# Side-chain swaps in a minibinder against aminoglycoside-2''-adenylyltransferase

The target is aminoglycoside-2''-adenylyltransferase from Actinomycetota, possibly shown here as a single domain.

Target sequence: MAGQPISDREISQRWRTWTPAQVAERLDGVAAPWCVTAGWALHLFTDAAARDHDDIEIAVPAQRFDDVMDALPGFEWDVVGDGRIWPFPVEHANHFQTWLREPTTGIYRLDVFREPSADNQWVCRRDGRIRLPYNELIRHTDDGIPYVIPEVALLFKAKHSRQKDQLDFDNVVPALGESRRDRLAGWLSLVHPGHPWIDRLATGSH

Starting minibinder: KKFNKYFFSEEDLEFLKEYFEENPEDFPALPGEDVSEFSLDEIEDIIYRRLRNYDDDPGPTAQAFKKAFEELEERYDQ

Computed backbone of the complex, before any changes:
Amino acid sequence: MAGQPISDREISQRWRTWTPAQVAERLDGVAAPWCVTAGWALHLFTDAAARDHDDIEIAVPAQRFDDVMDALPGFEWDVVGDGRIWPFPVEHANHFQTWLREPTTGIYRLDVFREPSADNQWVCRRDGRIRLPYNELIRHTDDGIPYVIPEVALLFKAKHSRQKDQLDFDNVVPALGESRRDRLAGWLSLVHPGHPWIDRLATGSH
Amino acid sequence: KKFNKYFFSEEDLEFLKEYFEENPEDFPALPGEDVSEFSLDEIEDIIYRRLRNYDDDPGPTAQAFKKAFEELEERYDQ
Repeated sequence: MAGQPISDREISQRWRTWTPAQVAERLDGVAAPWCVTAGWALHLFTDAAARDHDDIEIAVPAQRFDDVMDALPGFEWDVVGDGRIWPFPVEHANHFQTWLREPTTGIYRLDVFREPSADNQWVCRRDGRIRLPYNELIRHTDDGIPYVIPEVALLFKAKHSRQKDQLDFDNVVPALGESRRDRLAGWLSLVHPGHPWIDRLATGSH
Repeated sequence: KKFNKYFFSEEDLEFLKEYFEENPEDFPALPGEDVSEFSLDEIEDIIYRRLRNYDDDPGPTAQAFKKAFEELEERYDQ
């Protein structure tokens, strides 16, 4: 089944994203180890006010994605990849990304990445040599919102950064402890050798 | 002066936009849309969306963008 091409402008107009708090309320009681990722995870880590227009992105183990769908009845799901959209479950084996859509309006509310896992560990979709137990991967805000550790969020942003992704890095680095900086620098040296962030993470005082 | 494949400057994005204006078959758009109508911010977001989630075996869109990135990188060898 051929996927529908994505008009980036049309799709951008159809996103009216939920907040992390709204997502956590709707997924209350879901046992699967889901968490907020990307820019929102960094904002939650620094306890900073969110930038306007940040779309919510979460991750969940692929084999537990049904738990998320069951918690959100009455919505439709689109598999997204290579500039195209398919109705879930079409092409789900080839693409990690899934968008939740309101069927009556066509409004997108949530971006869900269905991620690999093995032996009860998160497996980085960017490089399977990077793995963590879920209790090391996921932090919680004081009010219980689960979010991914900042070094993972930054690792994914490092593949190709927009200006606002560089701003996120610059804002978060002062809040990283030595352990998180060392881990991220090690991961970048492995996955993205020569990345400019590596030198930034090595300097602990300036 | 050195090419940074992980972050494109405004000058880099201007080059990429011009590349896609000259090679519209490499820039997937809906009928009636023209890359010349896109702002640099929109070009940056399109690059981000199309490449961030692709692995080493990308589809034709990612291959076209990688070709454009090679042309950009060659500019820095001058």

All structures and binding outcomes below are computed from modelled interfaces, and none has been measured.

1. The starting design is the first current lead. The first candidate makes one swap, F to K at position 8, in a loop of the binder. F8 rests its aromatic ring against the target's H160. With K there, predicted affinity falls sharply, and the lead stays as it is. The model no longer settles on a trustworthy placement, so K8's contacts cannot be read. A likely reason is that a charged, flexible chain is a poor substitute for a greasy ring beside H160.

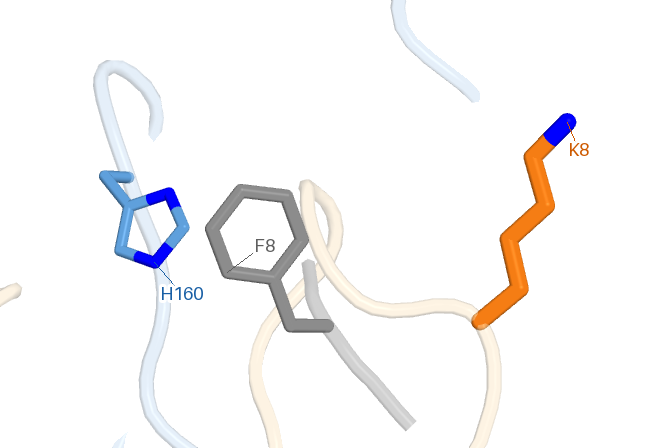
F to K at position 8, with the variant laid onto the earlier design's pose; the old side chain is gray, the new one orange and the target's H160 blue. In every panel, a dashed line is a polar contact in that particular model; the text follows the consensus of the predictions, so the two can differ.

2. The next swap is R to H at position 50, on the binder's second helix. R50 forms a salt bridge with the target's D8, hydrogen-bonds to the backbone of I6 and lies against G83. The modelled interaction gets stronger, so H50 is carried forward into the current lead. This is surprising on contacts alone: H50 only lightly touches D8, D82 and G83. Elsewhere, the binder's R52 now packs on the target's F113. The contacts do not fully explain the gain, but they do show that a salt bridge in a model is no guarantee of the best predicted affinity.

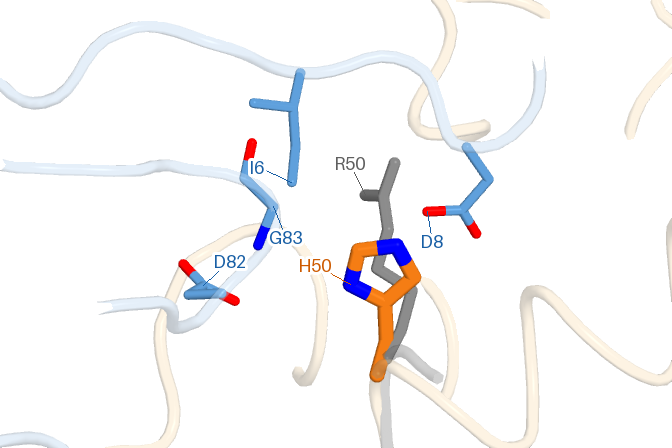
R to H at position 50, with the target's I6, D8, D82 and G83.

3. This candidate combines two loop swaps, F to S at position 7 and E to L at position 33. F7 packs against the target's S161, R162 and Q163, while E33 hydrogen-bonds to the target's own S7. Together they bring a large predicted loss, and the lead is unchanged. The binder's new S7 keeps only S161, and L33 lies against the target's R9. The binder's L30 and E37 also lose their contacts with the target's S7 and R9. Losing the broad aromatic surface of F7 may contribute, but the pair cannot be separated.

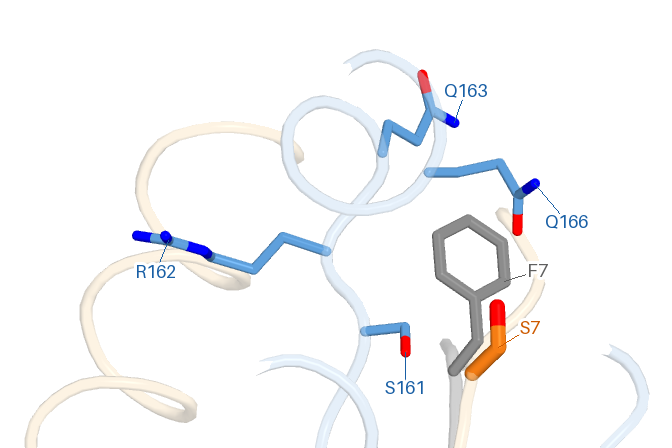
F to S at position 7, with the target's S161, R162, Q163 and Q166.

4. Position 50 returns with a swap from H to S. In the current lead, H50 makes only light contact with the target's D8, D82 and G83. Even so, predicted affinity drops steeply with S, and H50 remains. S50 has no lasting contact with the target, although the binder's T61 gains a hydrogen bond to the backbone of D82. The smaller side chain probably cannot reach what H50 reaches, which suggests that those light touches matter more than they appear to.

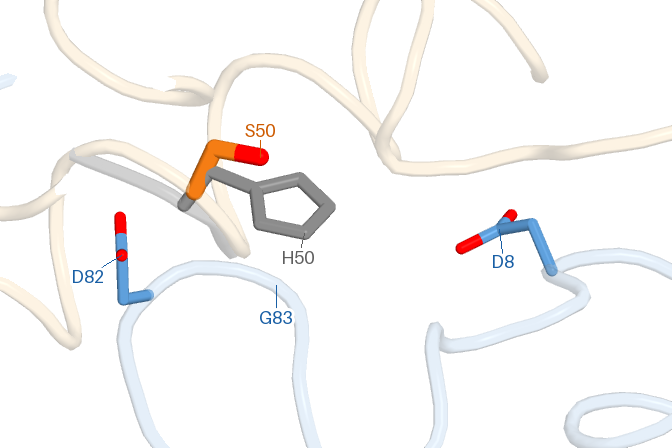
H to S at position 50, with the target's D8, D82 and G83.

5. Next comes K to D at position 5, in the binder's first loop. K5 contributes through its backbone, which hydrogen-bonds to the target's H160. The swap weakens the modelled interaction severely, and K5 stays. D5 keeps that backbone bond and even packs on H160, but the whole pose shifts. F7 loses R162, L30 loses the target's S7, and E37 loses its backbone bond to R9. The local contacts do not explain the fall; the wider rearrangement may.

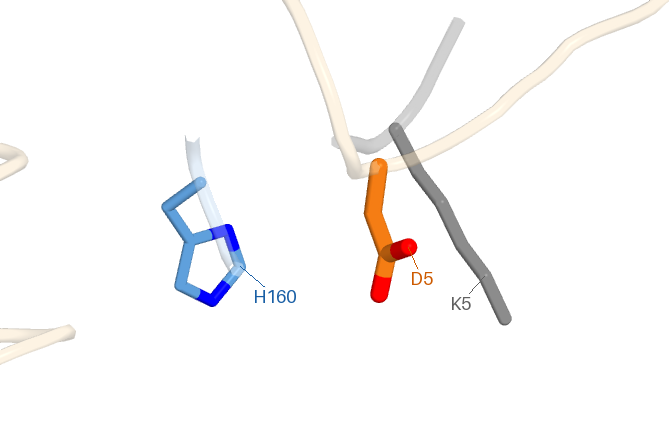
K to D at position 5, with the target's H160.

6. On the second helix, N becomes I at position 53. N53 hydrogen-bonds to the target's Q97. The result is a large predicted loss, so N53 is kept. I53 only grazes Q97 and F113, and the binder's neighbouring R52 gives up its salt bridge with E57 and its packing on F113. An oily side chain cannot replace the hydrogen bond to polar Q97, which is a plausible part of the cost.

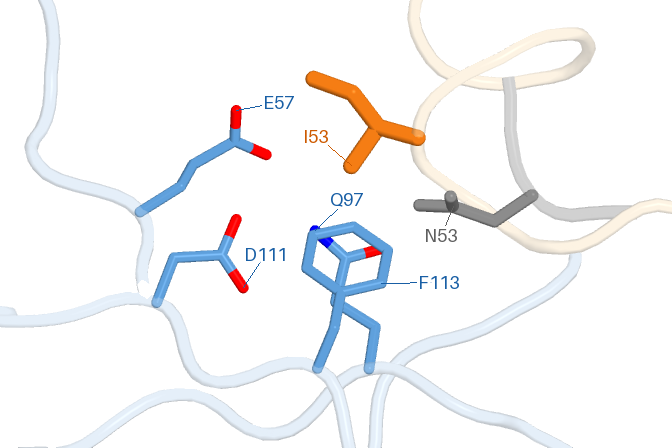
N to I at position 53, with the old binder laid onto the new pose and the target's E57, Q97, D111 and F113.

7. Position 6, in the first loop, changes from Y to Q. Y6 packs against the target's H192 and H195, and its backbone pairs with that of S161. Predicted affinity falls a long way, leaving Y6 in the lead. No dependable placement emerges for the candidate, so its contacts remain unknown. The likely reason is that Q, though polar, has no aromatic ring to lay against the two histidines.

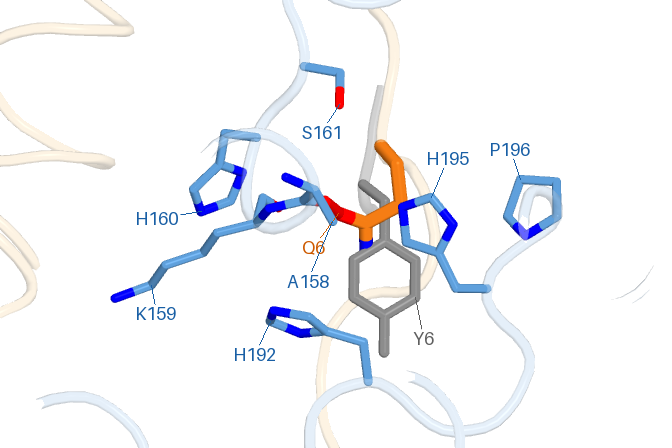
Y to Q at position 6, with the target's A158, K159, H160, S161, H192, H195 and P196.

8. The swap here is R to N at position 52, on the second helix. R52 has mixed surroundings: a salt bridge with the target's E57, packing on F113, a backbone hydrogen bond to R126, and the like charge of R125 close by. Predicted affinity increases, and N52 joins H50 in the current lead. N52 keeps the backbone bond to R126, while its side chain hydrogen-bonds to the backbone of F156 and H160. The binder's Y54 also gains packing on V80, G81 and G83, though N53 loses its bond to Q97. Removing a positive charge from near R125 probably helps, even at the price of the salt bridge.

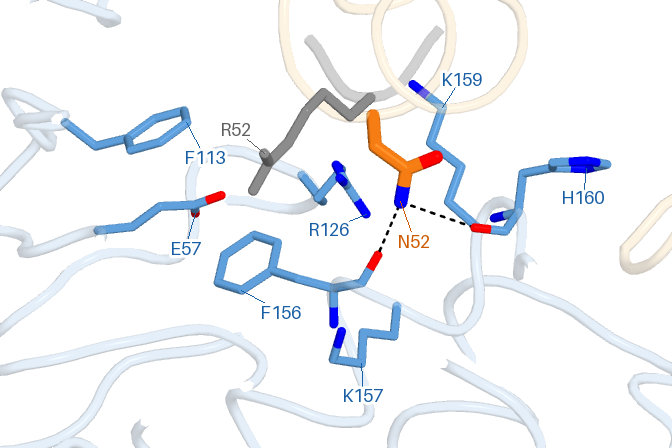
R to N at position 52, with the target's E57, F113, R126, F156, K157, K159 and H160.

9. Two swaps arrive together: E to A at position 33, in a loop, and Y to H at position 48, on the second helix. E33 hydrogen-bonds to the target's S7, and Y48 packs on R162. The pair gives a clear predicted loss, and neither is kept. A33 has no lasting contact, while H48 still packs on R162 and adds a hydrogen bond to the backbone of H160. L30 and E37 lose contacts nearby. Losing the polar group at position 33 may matter, but the two effects cannot be divided.

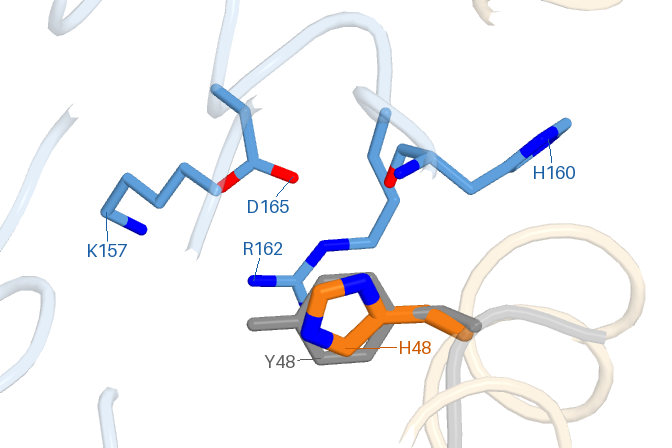
Y to H at position 48, with the target's K157, H160, R162 and D165.

10. F becomes Y at position 38, a loop residue that lightly touches the target's R9. Predicted affinity stays about level, so the lead keeps F38. Y38 packs on R9 a little more firmly, and small contacts come and go elsewhere. The two side chains are both aromatic and close in size, which probably explains why so little changes.

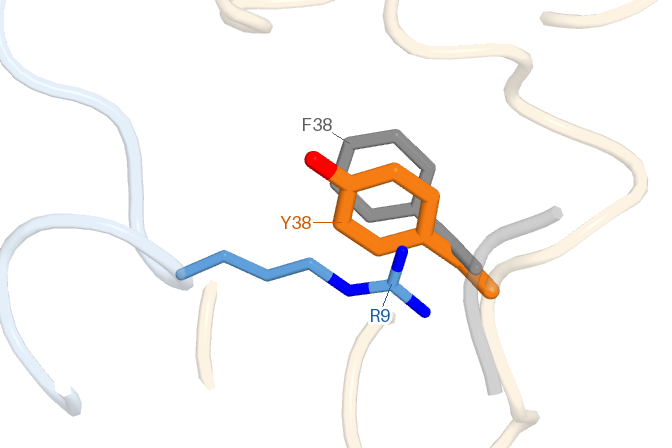
F to Y at position 38, with the target's R9.

11. At position 44, on the second helix, E is replaced by K. E44 packs on the target's R162, and its side chain hydrogen-bonds to the backbone of Q163. The modelled interaction becomes much weaker, and E44 stays. The candidate has no reliable pose from which to read contacts. The swap turns a negative charge beside R162 into a positive one, so repulsion is a reasonable suspicion.

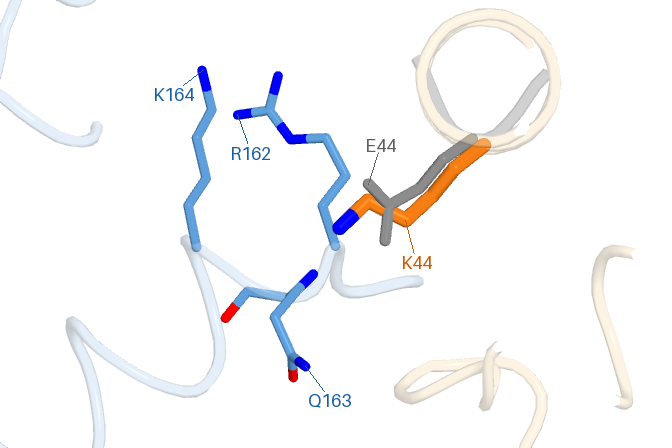
E to K at position 44, with the variant laid onto the earlier design's pose and the target's R162, Q163 and K164.

12. Position 48 is tried again, this time alone, with Y to R. Y48 lies against the target's R162. There is a large predicted loss, and Y48 is retained. Again the model offers no placement firm enough to interpret. As at position 44, a new positive charge facing R162 is the likely problem.

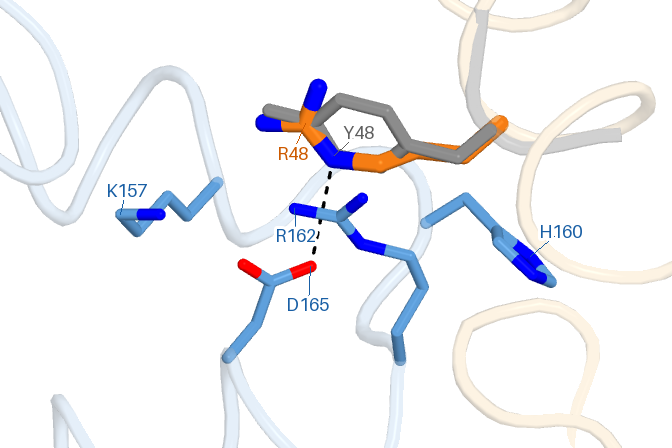
Y to R at position 48, with the target's K157, H160, R162 and D165.

13. A gentler swap tests position 8: F to L, which keeps the side chain greasy but removes the ring. F8 packs on the target's H160. Predicted affinity decreases clearly, so F8 remains. L8 merely brushes S161, and K5 loses its backbone bond to H160. Together with the result for K8, this suggests that the aromatic ring itself suits H160, not just its greasiness.

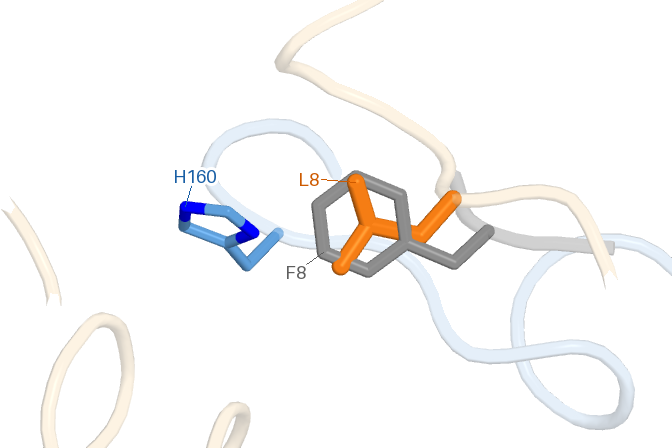
F to L at position 8, with the target's H160.

14. Two loop swaps beyond the second helix come together: D to E at position 57 and A to S at position 62. Neither D57 nor A62 has a lasting contact with the target. The modelled interaction gets stronger, and both swaps enter the current lead. E57 lightly touches the target's K159, while S62 still touches nothing steadily. Further away, Y48 gains a hydrogen bond to K157 and packing on H160, but D56 loses its salt bridge with K159. These indirect changes do not settle the cause, nor which swap matters.

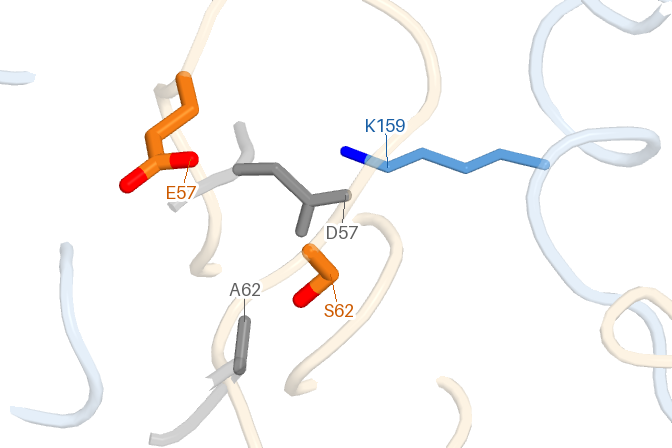
D to E at position 57 and A to S at position 62, with the target's K159.

15. F to Y at position 38 is repeated on the new lead, where F38 packs on the target's R9. Predicted affinity again hardly moves, and F38 stays. Y38 makes the same contact. The added hydroxyl seems to bring no visible advantage in either setting.

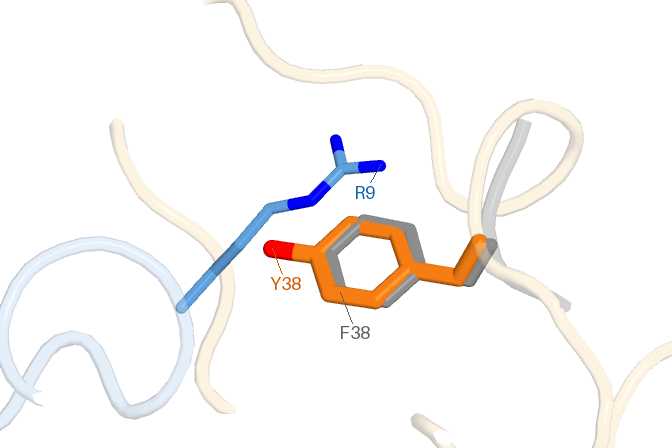
F to Y at position 38 in the updated design, with the target's R9.

16. Position 5 now goes from K to I. K5 again contributes a backbone hydrogen bond to the target's H160. The prediction is essentially unchanged, and K5 is kept. I5 makes the same backbone bond, which any side chain could in principle allow. That probably accounts for the tolerance here, though D5 shows that it has limits.

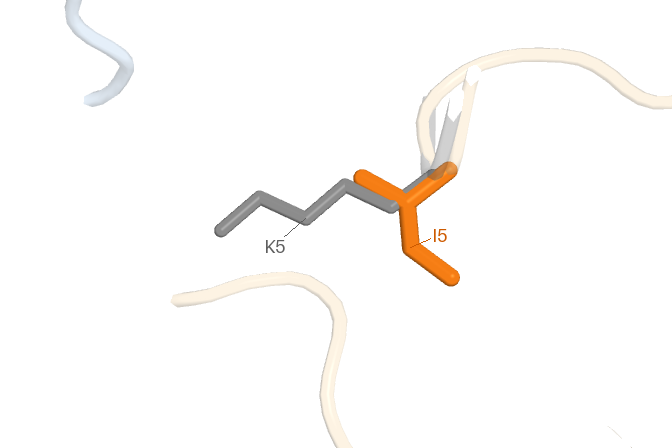
K to I at position 5, where no target residue is close enough to be drawn.

17. L becomes G at position 51, on the second helix. L51 packs on the target's H160, and its backbone hydrogen-bonds to K159. Predicted affinity falls plainly, so L51 stays. G51 retains the backbone bond but has no side chain to pack on H160. The pose also shifts, costing Y48 its bond to K157. The missing greasy bulk is a likely contributor.

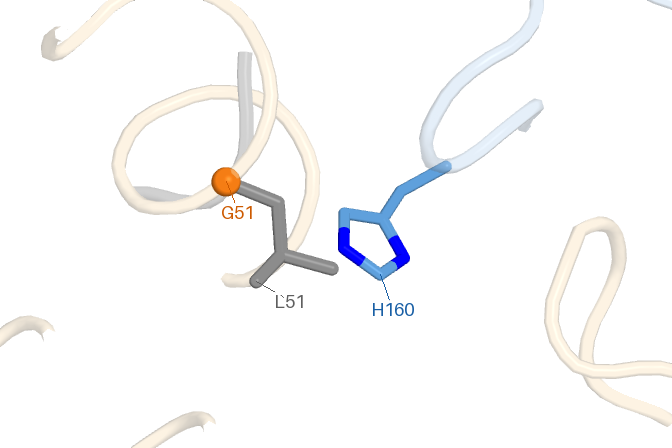
L to G at position 51, with the target's H160.

18. The last candidate pairs E to W at position 42 with Y to E at position 48, both on the second helix. E42 forms a salt bridge with the target's R9; Y48 hydrogen-bonds to K157 and packs on H160 and R162. The modelled interaction weakens clearly, and neither swap is adopted. W42 packs on R9 without the charge pairing, and E48 keeps only R162. Either loss could contribute, but the pair does not show how much.

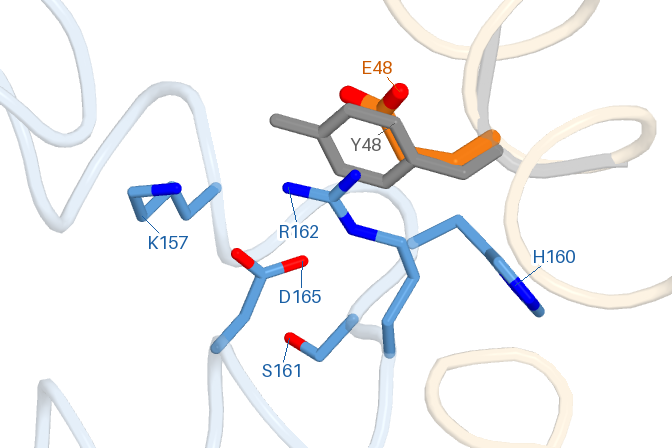
Y to E at position 48, with the target's K157, H160, S161, R162 and D165.

The overall best is therefore the design from candidate 14. It carries H50, N52, E57 and S62, and its predicted affinity is far above that of the starting design.

Final minibinder: KKFNKYFFSEEDLEFLKEYFEENPEDFPALPGEDVSEFSLDEIEDIIYRHLNNYDDEPGPTSQAFKKAFEELEERYDQ

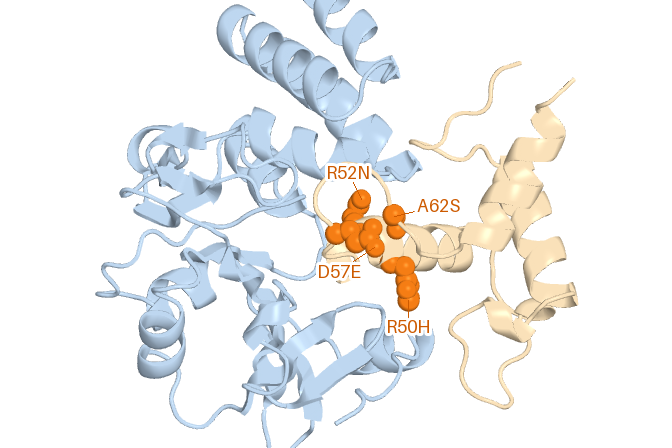
The whole final complex, with the target pale blue, the binder pale orange and the side chains that differ from the start as orange spheres.

For this target, the predictions favor a binder with aromatic side chains in its first loop and a carefully balanced second helix. Position 8 wants F against the target's H160, since both K and L weaken the prediction. Position 6 favors Y beside H192 and H195. F7 appears useful near R162, but it was only swapped together with E33.

On the helix, L51 supplies greasy bulk against H160, and N53 is favored over I near Q97 and F113. E44 suits the neighbourhood of R162, where K does not. Y48 is clearly favored over R; H and E also accompany losses there, but only in paired swaps. H50 outperforms both R and S, and N52 outperforms R.

Some positions are more forgiving. F and Y are interchangeable at position 38, and position 5 accepts K or I but not D. E42 may help by pairing with R9, though no single swap tests it. The gain from E57 and S62 belongs to the pair.

Above all, the predictions advise against placing new positive charge beside R162 or trading away the loop aromatics at positions 6 and 8. They also caution against judging a swap by its salt bridges alone: replacing R50 and R52 gives up such contacts, yet predicted affinity rises both times.